# Design review: a nanobody against a Clostridioides helix-turn-helix domain

The target is a helix-turn-helix domain from Clostridioides.

Target sequence: MKLSKLKELREQKGYTQQTLSTKMGMSIRAYAYKENGQRDFTVEELEQILYYLDINANELLEPHRKID

Starting nanobody, numbered sequentially along the chain: QVQLQESGGGLVQAGGSLRLSCAASERTSRLYSMGWFRQGPGKEREFAAAISIKLGTTYYADSVKGRFTISRDNDKNTVYLQMNSLKPDDTAVYYCAAVTPPPRGGTMRPEEVAYWGQGTQVTVSS

Predicted starting complex, target first:
Amino acid sequence: MKLSKLKELREQKGYTQQTLSTKMGMSIRAYAYKENGQRDFTVEELEQILYYLDINANELLEPHRKID
Amino acid sequence: QVQLQESGGGLVQAGGSLRLSCAASERTSRLYSMGWFRQGPGKEREFAAAISIKLGTTYYADSVKGRFTISRDNDKNTVYLQMNSLKPDDTAVYYCAAVTPPPRGGTMRPEEVAYWGQGTQVTVSS
């Protein structure tokens, strides 16, 4: 599942892929692969993302095109 | 500095129920997880239950599974421990605990706790 809001929210909070992946204990390559939707984050990884970005789950998990 | 304040402890007969509350002095979104440890007479402090703040994932010690339920109300910066089917062996001081930042690959362990409450006594009579 692609988390279409993740890149925008990460950038708004002032994180690069490098700084966030480092805090999460991931390589930047692994992080980028998952952020681009080519592999899913684990539940623990999602918990860390929500914690570090200080956002709620519904901000990441809402469908990108739910509005008509 | 986050301060944690427990309430709801007391004396209850075996088979009874109690609900513990733990209020945080700051928004719980600044925390990774919250939970409860307990220390019985002459025993070491042991993990009982935890809940992650963002997703609400719950964790329980085997000794309390099926009897205790942890929950959170992030709007009130509070976690709760519903304790049912209480046994004399559940007699302990119950400590609220909070973890921040996320531990690496960890469940809640005493060395990872950033903030402790002062504890509330639960006494289960036979």
């Amino acid at each position: 599942m692609k988390l279409s809001k993740l890149k925008e929210l990460r950038e708004q909070k002032g994180y690069t892929q490098q700084t966030l992946s480092t805090k999460m204990g991931m390589s930047i390559r692994a992080y980028a692969y998952k952020e681009n939707g080519q592999r899913d984050f684990t539940v623990e990884e999602l918990e860390q993302i929500l914690y570090y970005l200080d956002i709620n789950a519904n901000e990441l998990l809402e469908p990108h095109r739910k509005i008509d | 500095q986050v301060q944690l304040q427990e309430s709801g402890g007391g004396l209850v007969q075996a088979g009874g129920s109690l609900r513990l509350s733990c209020a945080a002095s700051e928004r719980t979104s600044r925390l990774y997880s919250m939970g409860w440890f307990r220390q019985g007479p002459g025993k070491e402090r042991e993990f009982a239950a935890a809940i992650s703040i963002k997703l609400g994932t719950t964790y329980y010690a085997d000794s309390v599974k099926g009897r205790f339920t942890i929950s959170r109300d992030n709007d009130k910066n509070t976690v709760y421990l519903q304790m049912n089917s209480l046994k004399p062996d559940d007699t302990a001081v119950y400590y609220c605990a909070a973890v921040t930042p996320p531990p690496r690959g960890g469940t809640m362990r005493p060395e990872e706790v950033a903030y402790w409450g002062q504890g509330t006594q639960v006494t289960v009579s036979s």

Every structure and every verdict on binding here comes from a computed prediction of the interface, not from measurement.

## 1. Binder position 32

The first step puts valine in place of Tyr32, a CDR1 residue that rests against the target's Glu47 and Tyr51. Computed binding goes down sharply, and the starting design remains the incumbent. The variant cannot be placed reliably on the target, perhaps because short, branched valine cannot span the helical turn that the ring covers.

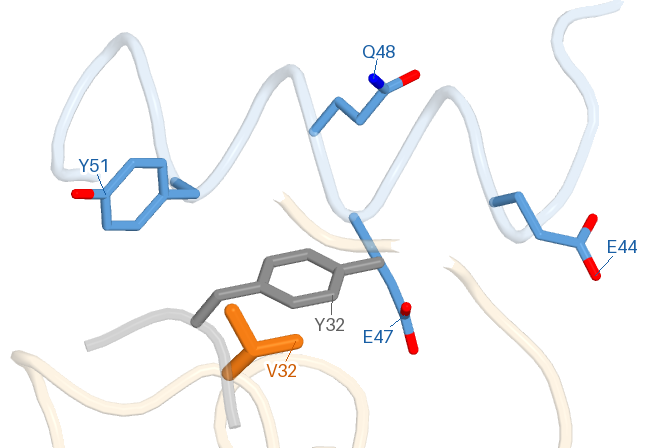
Valine (orange) in place of Tyr32 (gray), with target Glu44, Glu47, Gln48 and Tyr51 in blue. Throughout, dashed lines are the polar contacts of just the one model drawn; the description keeps to bonds found in a majority of the models.

## 2. Binder position 101

Alanine goes in place of Pro101, which lies against target Tyr51 from CDR3. The predicted effect is negative, so proline stays. Alanine only grazes Tyr51, and the binder's Pro102 loses its packing there too. Binder Thr100 now bonds to Tyr51 through its backbone, while Tyr32 gains a hydrogen bond to target Glu47. The smaller side chain probably lets the loop settle differently.

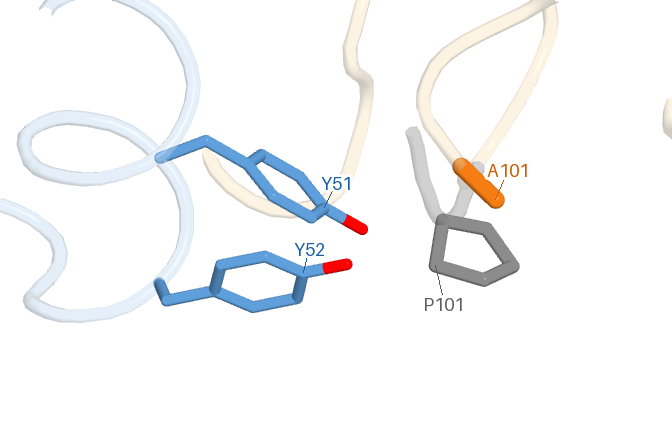
Alanine in place of Pro101, beside target Tyr51 and Tyr52.

## 3. Binder positions 27, 102 and 106

This step combines threonine in place of Arg27, isoleucine in place of Pro102 and serine in place of Gly106. Pro102 nestles against target Gln48, Tyr51 and Tyr52, Gly106 brushes target Glu44, and Arg27 has no lasting contact.

The variant scores far below the incumbent and is dropped. No dependable binding geometry emerges. Losing the proline's fit is the likeliest cause, though none of the mutations is tested alone.

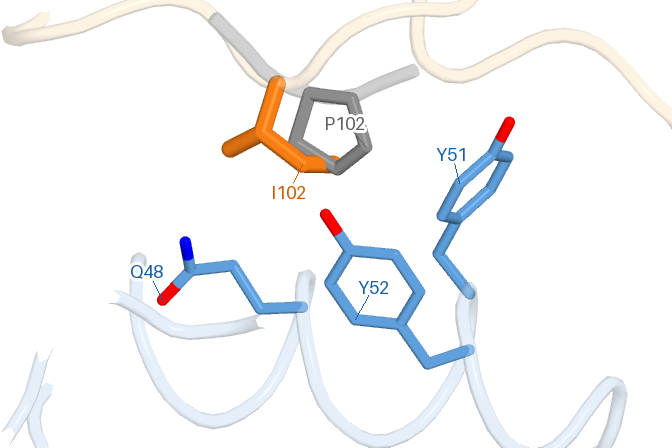
Isoleucine in place of Pro102, with target Gln48, Tyr51 and Tyr52.

## 4. Binder positions 32, 52 and 105

The binder takes phenylalanine in place of Tyr32, tyrosine in place of Ser52 and tyrosine in place of Gly105. Beforehand, Tyr32 covers target Glu47 and Tyr51, Ser52 in CDR2 hydrogen-bonds to Glu47, and the Gly105 backbone bonds to target Glu44.

Computed binding goes up, and all three mutations enter the new incumbent. Phe32 adds target Gln48 to its packing, the new Tyr52 lies against target Val43 and Glu47, and Tyr105 finds no stable partner. The backbones of binder Ile53 and Lys54 gain hydrogen bonds to Glu47, while Thr57 loses its own. Broader coverage of the helix may explain the gain, but no single mutation can take the credit.

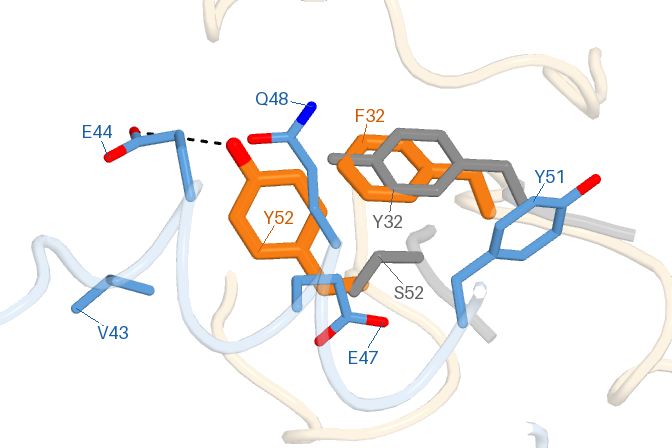
Phenylalanine in place of Tyr32 and tyrosine in place of Ser52, with target Val43, Glu47, Gln48 and Tyr51.

## 5. Binder position 54

Leucine is tried in place of Lys54. This CDR2 lysine forms a salt bridge with target Asp54, hydrogen-bonds to the backbone of target Ile55, and lies along target Glu47 and Leu50. The change is computed to be strongly unfavorable, and lysine is kept. The modelled complex becomes uncertain, plausibly because leucine offers hydrocarbon but neither a charge nor a side-chain hydrogen-bond donor.

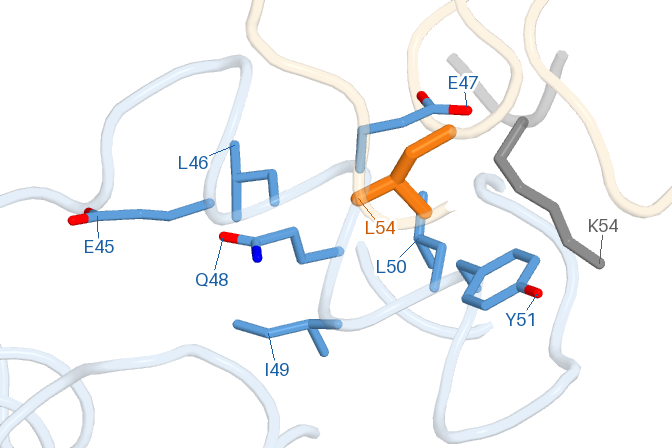
Leucine in place of Lys54, overlaid on the earlier design's pose, with target Glu47, Leu50 and Tyr51.

## 6. Binder positions 52, 54 and 109

The mutations are serine in place of Tyr52, arginine in place of Lys54 and lysine in place of Arg109. Binder Tyr52 covers target Val43 and Glu47, Lys54 pairs with target Asp54, and Arg109 makes no consistent contact.

The predicted effect is strongly negative, leaving the incumbent unchanged. There is no trustworthy pose to inspect. Since the starting design docks with Ser52, suspicion falls on arginine, whose longer, broader side chain may fit poorly despite its charge. The combined change cannot prove this.

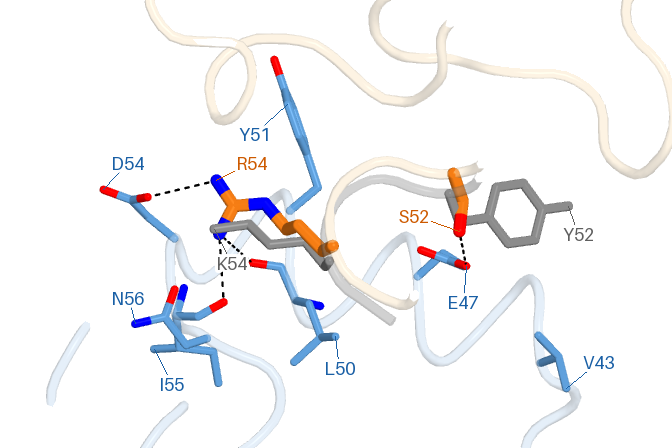
Arginine in place of Lys54 and serine in place of Tyr52, with target Val43, Glu47, Leu50 and Asp54.

## 7. Binder position 31

Serine goes in place of Leu31, a CDR1 residue that only skims target Tyr51. The variant scores about level with the incumbent and is not adopted. Ser31 and binder Pro103 both settle against Tyr51, while Phe32 loses target Gln48. These shifts may simply cancel.

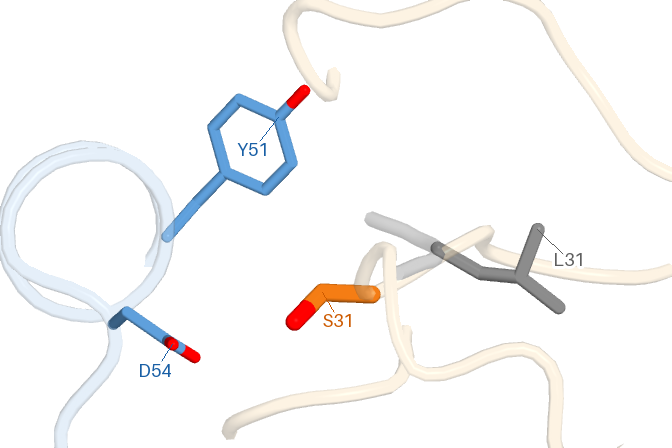
Serine in place of Leu31, near target Tyr51 and Asp54.

## 8. Binder position 54

This step puts asparagine in place of Lys54, whose tip reaches target Asp54 and the backbone of target Ile55. Computed binding goes down steeply, so lysine remains.

Asparagine keeps the packing on target Glu47 and Leu50 and the backbone bond to Glu47, and even adds a side-chain bond to that glutamate. It lacks the links to Asp54 and Ile55, which suggests that a nearby neutral hydrogen bond cannot replace lysine's reach and charge.

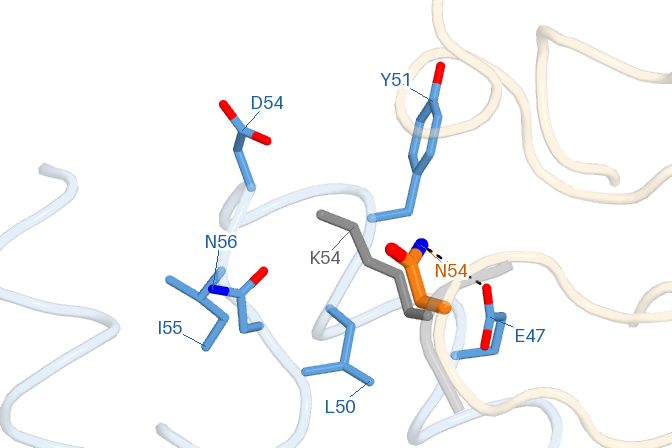
Asparagine in place of Lys54, with target Glu47, Leu50, Asp54 and Ile55.

## 9. Binder position 54

Isoleucine is introduced in place of Lys54, the residue running past target Leu50 to Asp54. The design scores far below the incumbent and is set aside. Its placement on the target is unresolved. As with leucine, a nonpolar side chain presumably leaves the aspartate without a partner.

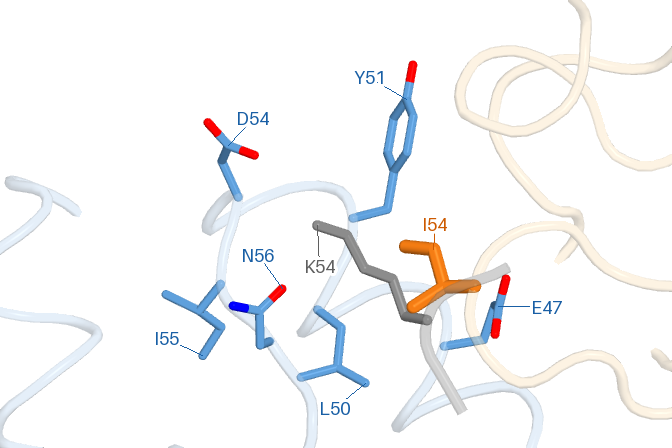
Isoleucine in place of Lys54, with target Leu50, Asp54 and Ile55.

## 10. Binder position 100

Arginine goes in place of Thr100, a CDR3 residue that in the incumbent hydrogen-bonds to target Tyr51 through both side chain and backbone. The predicted effect is neutral, and threonine stays. Arginine loses those bonds but leans on the ring, so packing by its long side chain may compensate.

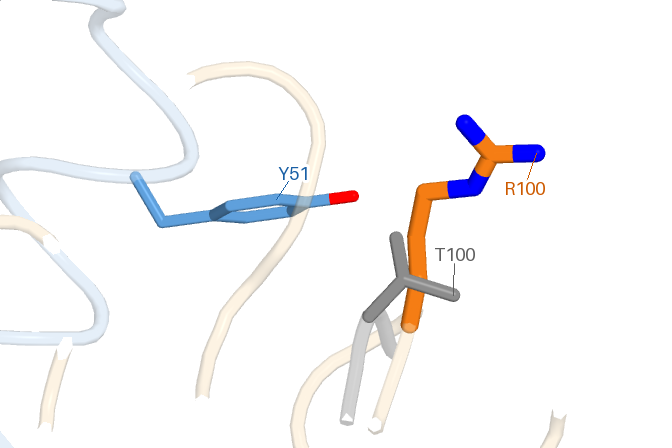
Arginine in place of Thr100, beside target Tyr51.

## 11. Binder positions 32, 54 and 55

This variant carries tyrosine in place of Phe32, tyrosine in place of Lys54 and alanine in place of Leu55. Phe32 covers target Glu47, Gln48 and Tyr51, Lys54 supplies the salt bridge, and Leu55 sits against target Leu46, Glu47 and Leu50.

The combination is computed to be highly unfavorable and is discarded. It yields no convincing docked arrangement. Tyr32 is accommodated in the starting design, so the lost charge and the trimmed hydrophobic side chain are the more probable causes.

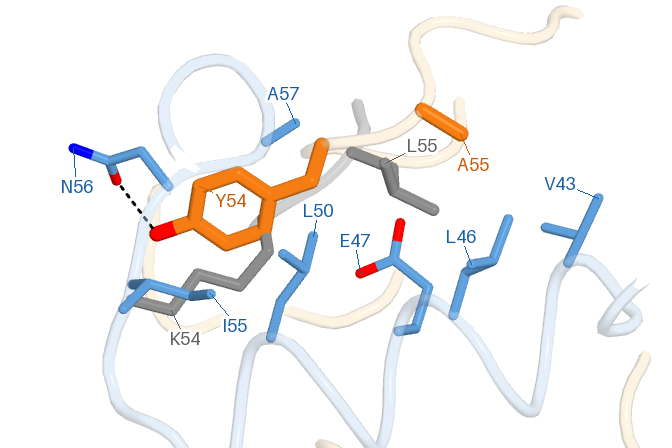
Tyrosine in place of Lys54 and alanine in place of Leu55, with target Leu46, Glu47, Leu50 and Ile55.

## 12. Binder positions 57, 101 and 106

The step brings isoleucine in place of Thr57, histidine in place of Pro101 and proline in place of Gly106. Thr57 rests on target Val43, while Pro101 and Gly106 make only glancing contact with target Tyr51 and Glu44, respectively.

Computed binding is essentially unchanged, and the incumbent stands. Ile57 retains Val43, His101 still grazes Tyr51, and Pro106 has no persistent contact. Position 101 is less engaged than in step 2, which may explain its tolerance here.

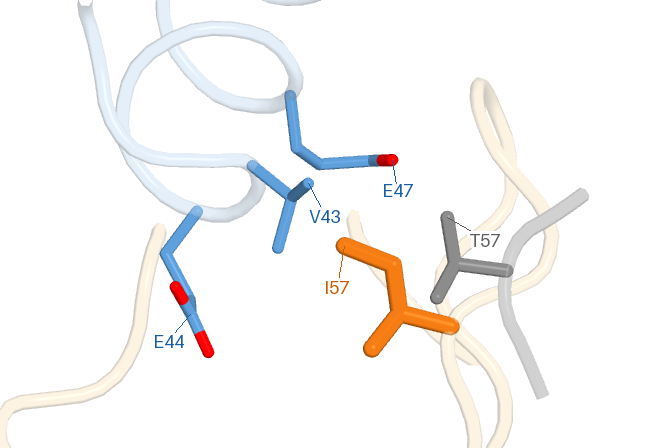
Isoleucine in place of Thr57, with target Val43, Glu44 and Glu47.

## 13. Binder positions 31, 57 and 102

Three aromatics arrive together: tyrosine in place of Leu31, phenylalanine in place of Thr57 and tryptophan in place of Pro102. Leu31 skims target Tyr51, Thr57 meets target Val43, and Pro102 fits against target Gln48, Tyr51 and Tyr52.

The predicted effect is large and negative, and none is retained. The complex is too uncertain to assign contacts. As in step 3, Pro102 is replaced, hinting that its site suits a compact ring, although the other bulky residues could contribute.

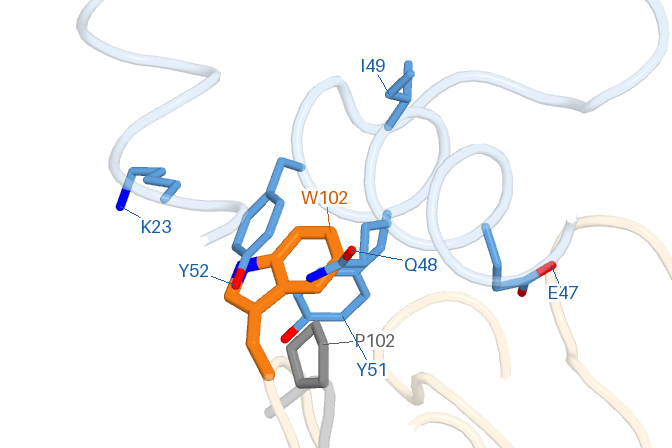
Tryptophan in place of Pro102, overlaid on the earlier design's pose, with target Gln48, Tyr51 and Tyr52.

## 14. Binder position 52

Proline goes in place of the binder's Tyr52, which contacts target Val43 and Glu47. The variant scores below the incumbent and is not kept. Proline touches Glu47 but not Val43, and Glu47 also loses the backbone bond from binder Ile53 and the packing from Lys54. Proline's constrained backbone may disturb CDR2 without supplying replacement contacts.

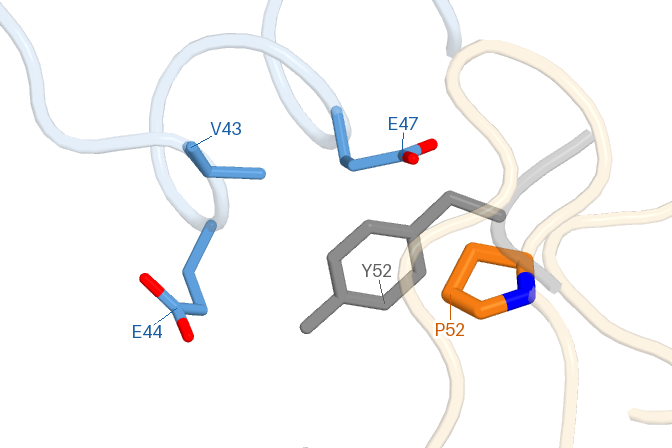
Proline in place of Tyr52, with target Val43, Glu44 and Glu47.

## 15. Binder position 32

Proline is tried in place of Phe32, whose ring spans target Glu47, Gln48 and Tyr51. Computed binding goes down, so phenylalanine stays. Of those contacts, only Tyr51 survives. Together with the valine result, this suggests that the position benefits from an aromatic ring's breadth.

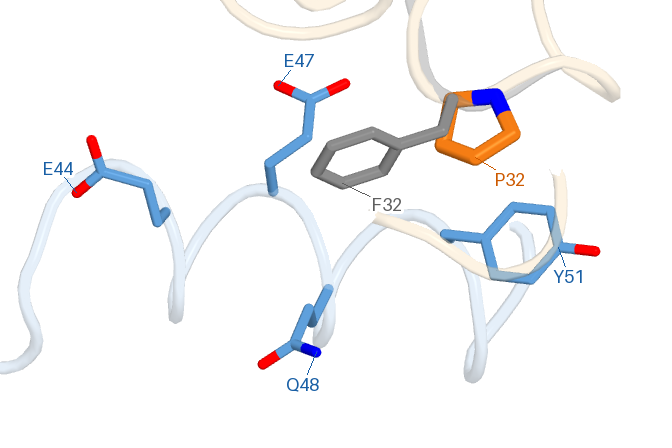
Proline in place of Phe32, with target Glu47, Gln48 and Tyr51.

## 16. Binder position 52

Asparagine goes in place of the binder's Tyr52, removing the ring that lies on target Val43 and Glu47. The mutation is computed to be favorable, and this design becomes the incumbent.

Asn52 packs only against Glu47, but binder Thr57 and Tyr59 now both hydrogen-bond to that glutamate. Binder Lys54 trades its packing on Glu47 for packing on target Asp54, and the Ile53 and Lys54 backbones release Glu47. Proline gives up Val43 too, so the difference probably lies with the neighbors: a small polar residue may let them reach the carboxylate.

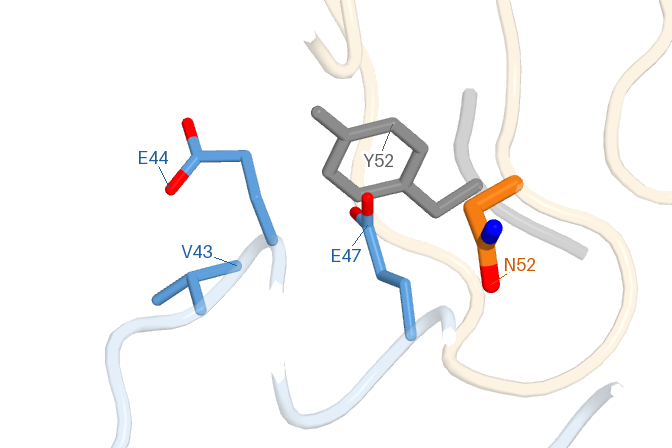
Asparagine in place of Tyr52, with target Val43, Glu44 and Glu47.

## 17. Binder positions 29, 59 and 105

The mutations are histidine in place of Ser29, phenylalanine in place of Tyr59 and aspartate in place of Tyr105. Tyr59 hydrogen-bonds to target Glu47, while Ser29 and Tyr105 lightly brush target Asp54 and Glu44, respectively.

The variant scores far below the incumbent and is dropped. Phe59, lacking the hydroxyl, merely grazes Glu47, and His29 and Asp105 remain peripheral. Binder Thr100 switches to a backbone bond with target Tyr51. Both the lost Glu47 bond and repulsion between Asp105 and Glu44 are plausible causes, and this step cannot separate them.

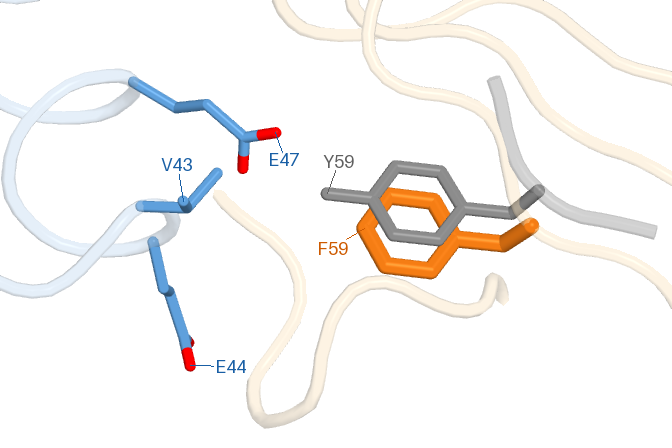
Phenylalanine in place of Tyr59, with target Val43, Glu44 and Glu47.

## The resulting design and what the target favors

The best design comes from step 16 and differs from the start by Phe32, Asn52 and Tyr105. Its computed binding is far above the starting design's, with moderate confidence in the predicted interface.

Final sequence: QVQLQESGGGLVQAGGSLRLSCAASERTSRLFSMGWFRQGPGKEREFAAAINIKLGTTYYADSVKGRFTISRDNDKNTVYLQMNSLKPDDTAVYYCAAVTPPPRYGTMRPEEVAYWGQGTQVTVSS

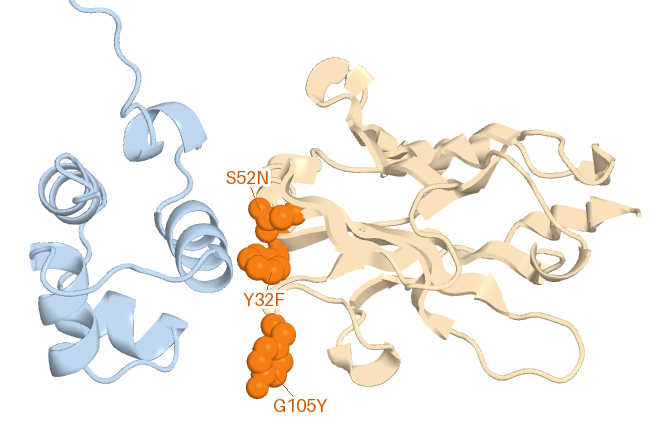
The final complex, with the target pale blue, the binder pale orange and the side chains that differ from the start as orange spheres.

The predictions favor a binder that covers the target helix around Glu47, Gln48, Leu50 and Tyr51 and reaches Asp54 in the adjoining loop. The clearest preference is for lysine at binder position 54, lying along Leu50 and pairing with Asp54. Every variant without it scores far lower, including one combination containing arginine.

Around target Glu47, they favor a small polar residue, asparagine, at binder position 52, with hydroxyl donors at Thr57 and Tyr59 and hydrophobic Leu55 alongside. Around target Tyr51, they favor an aromatic ring at binder position 32 and, judging only from combined mutations, compact Pro102. Binder Thr100 and Pro101 support this patch, although positions 31, 57, 100, 101 and 106 each tolerate a substitution in the step 4 design.

The changes to avoid are uncharged residues at binder position 54, valine or proline at 32, proline at 52 and, at least in the starting design, alanine at 101. On weaker evidence, the predictions also discourage bulk at 102, trimming Leu55, removing the Tyr59 hydroxyl and adding negative charge near target Glu44.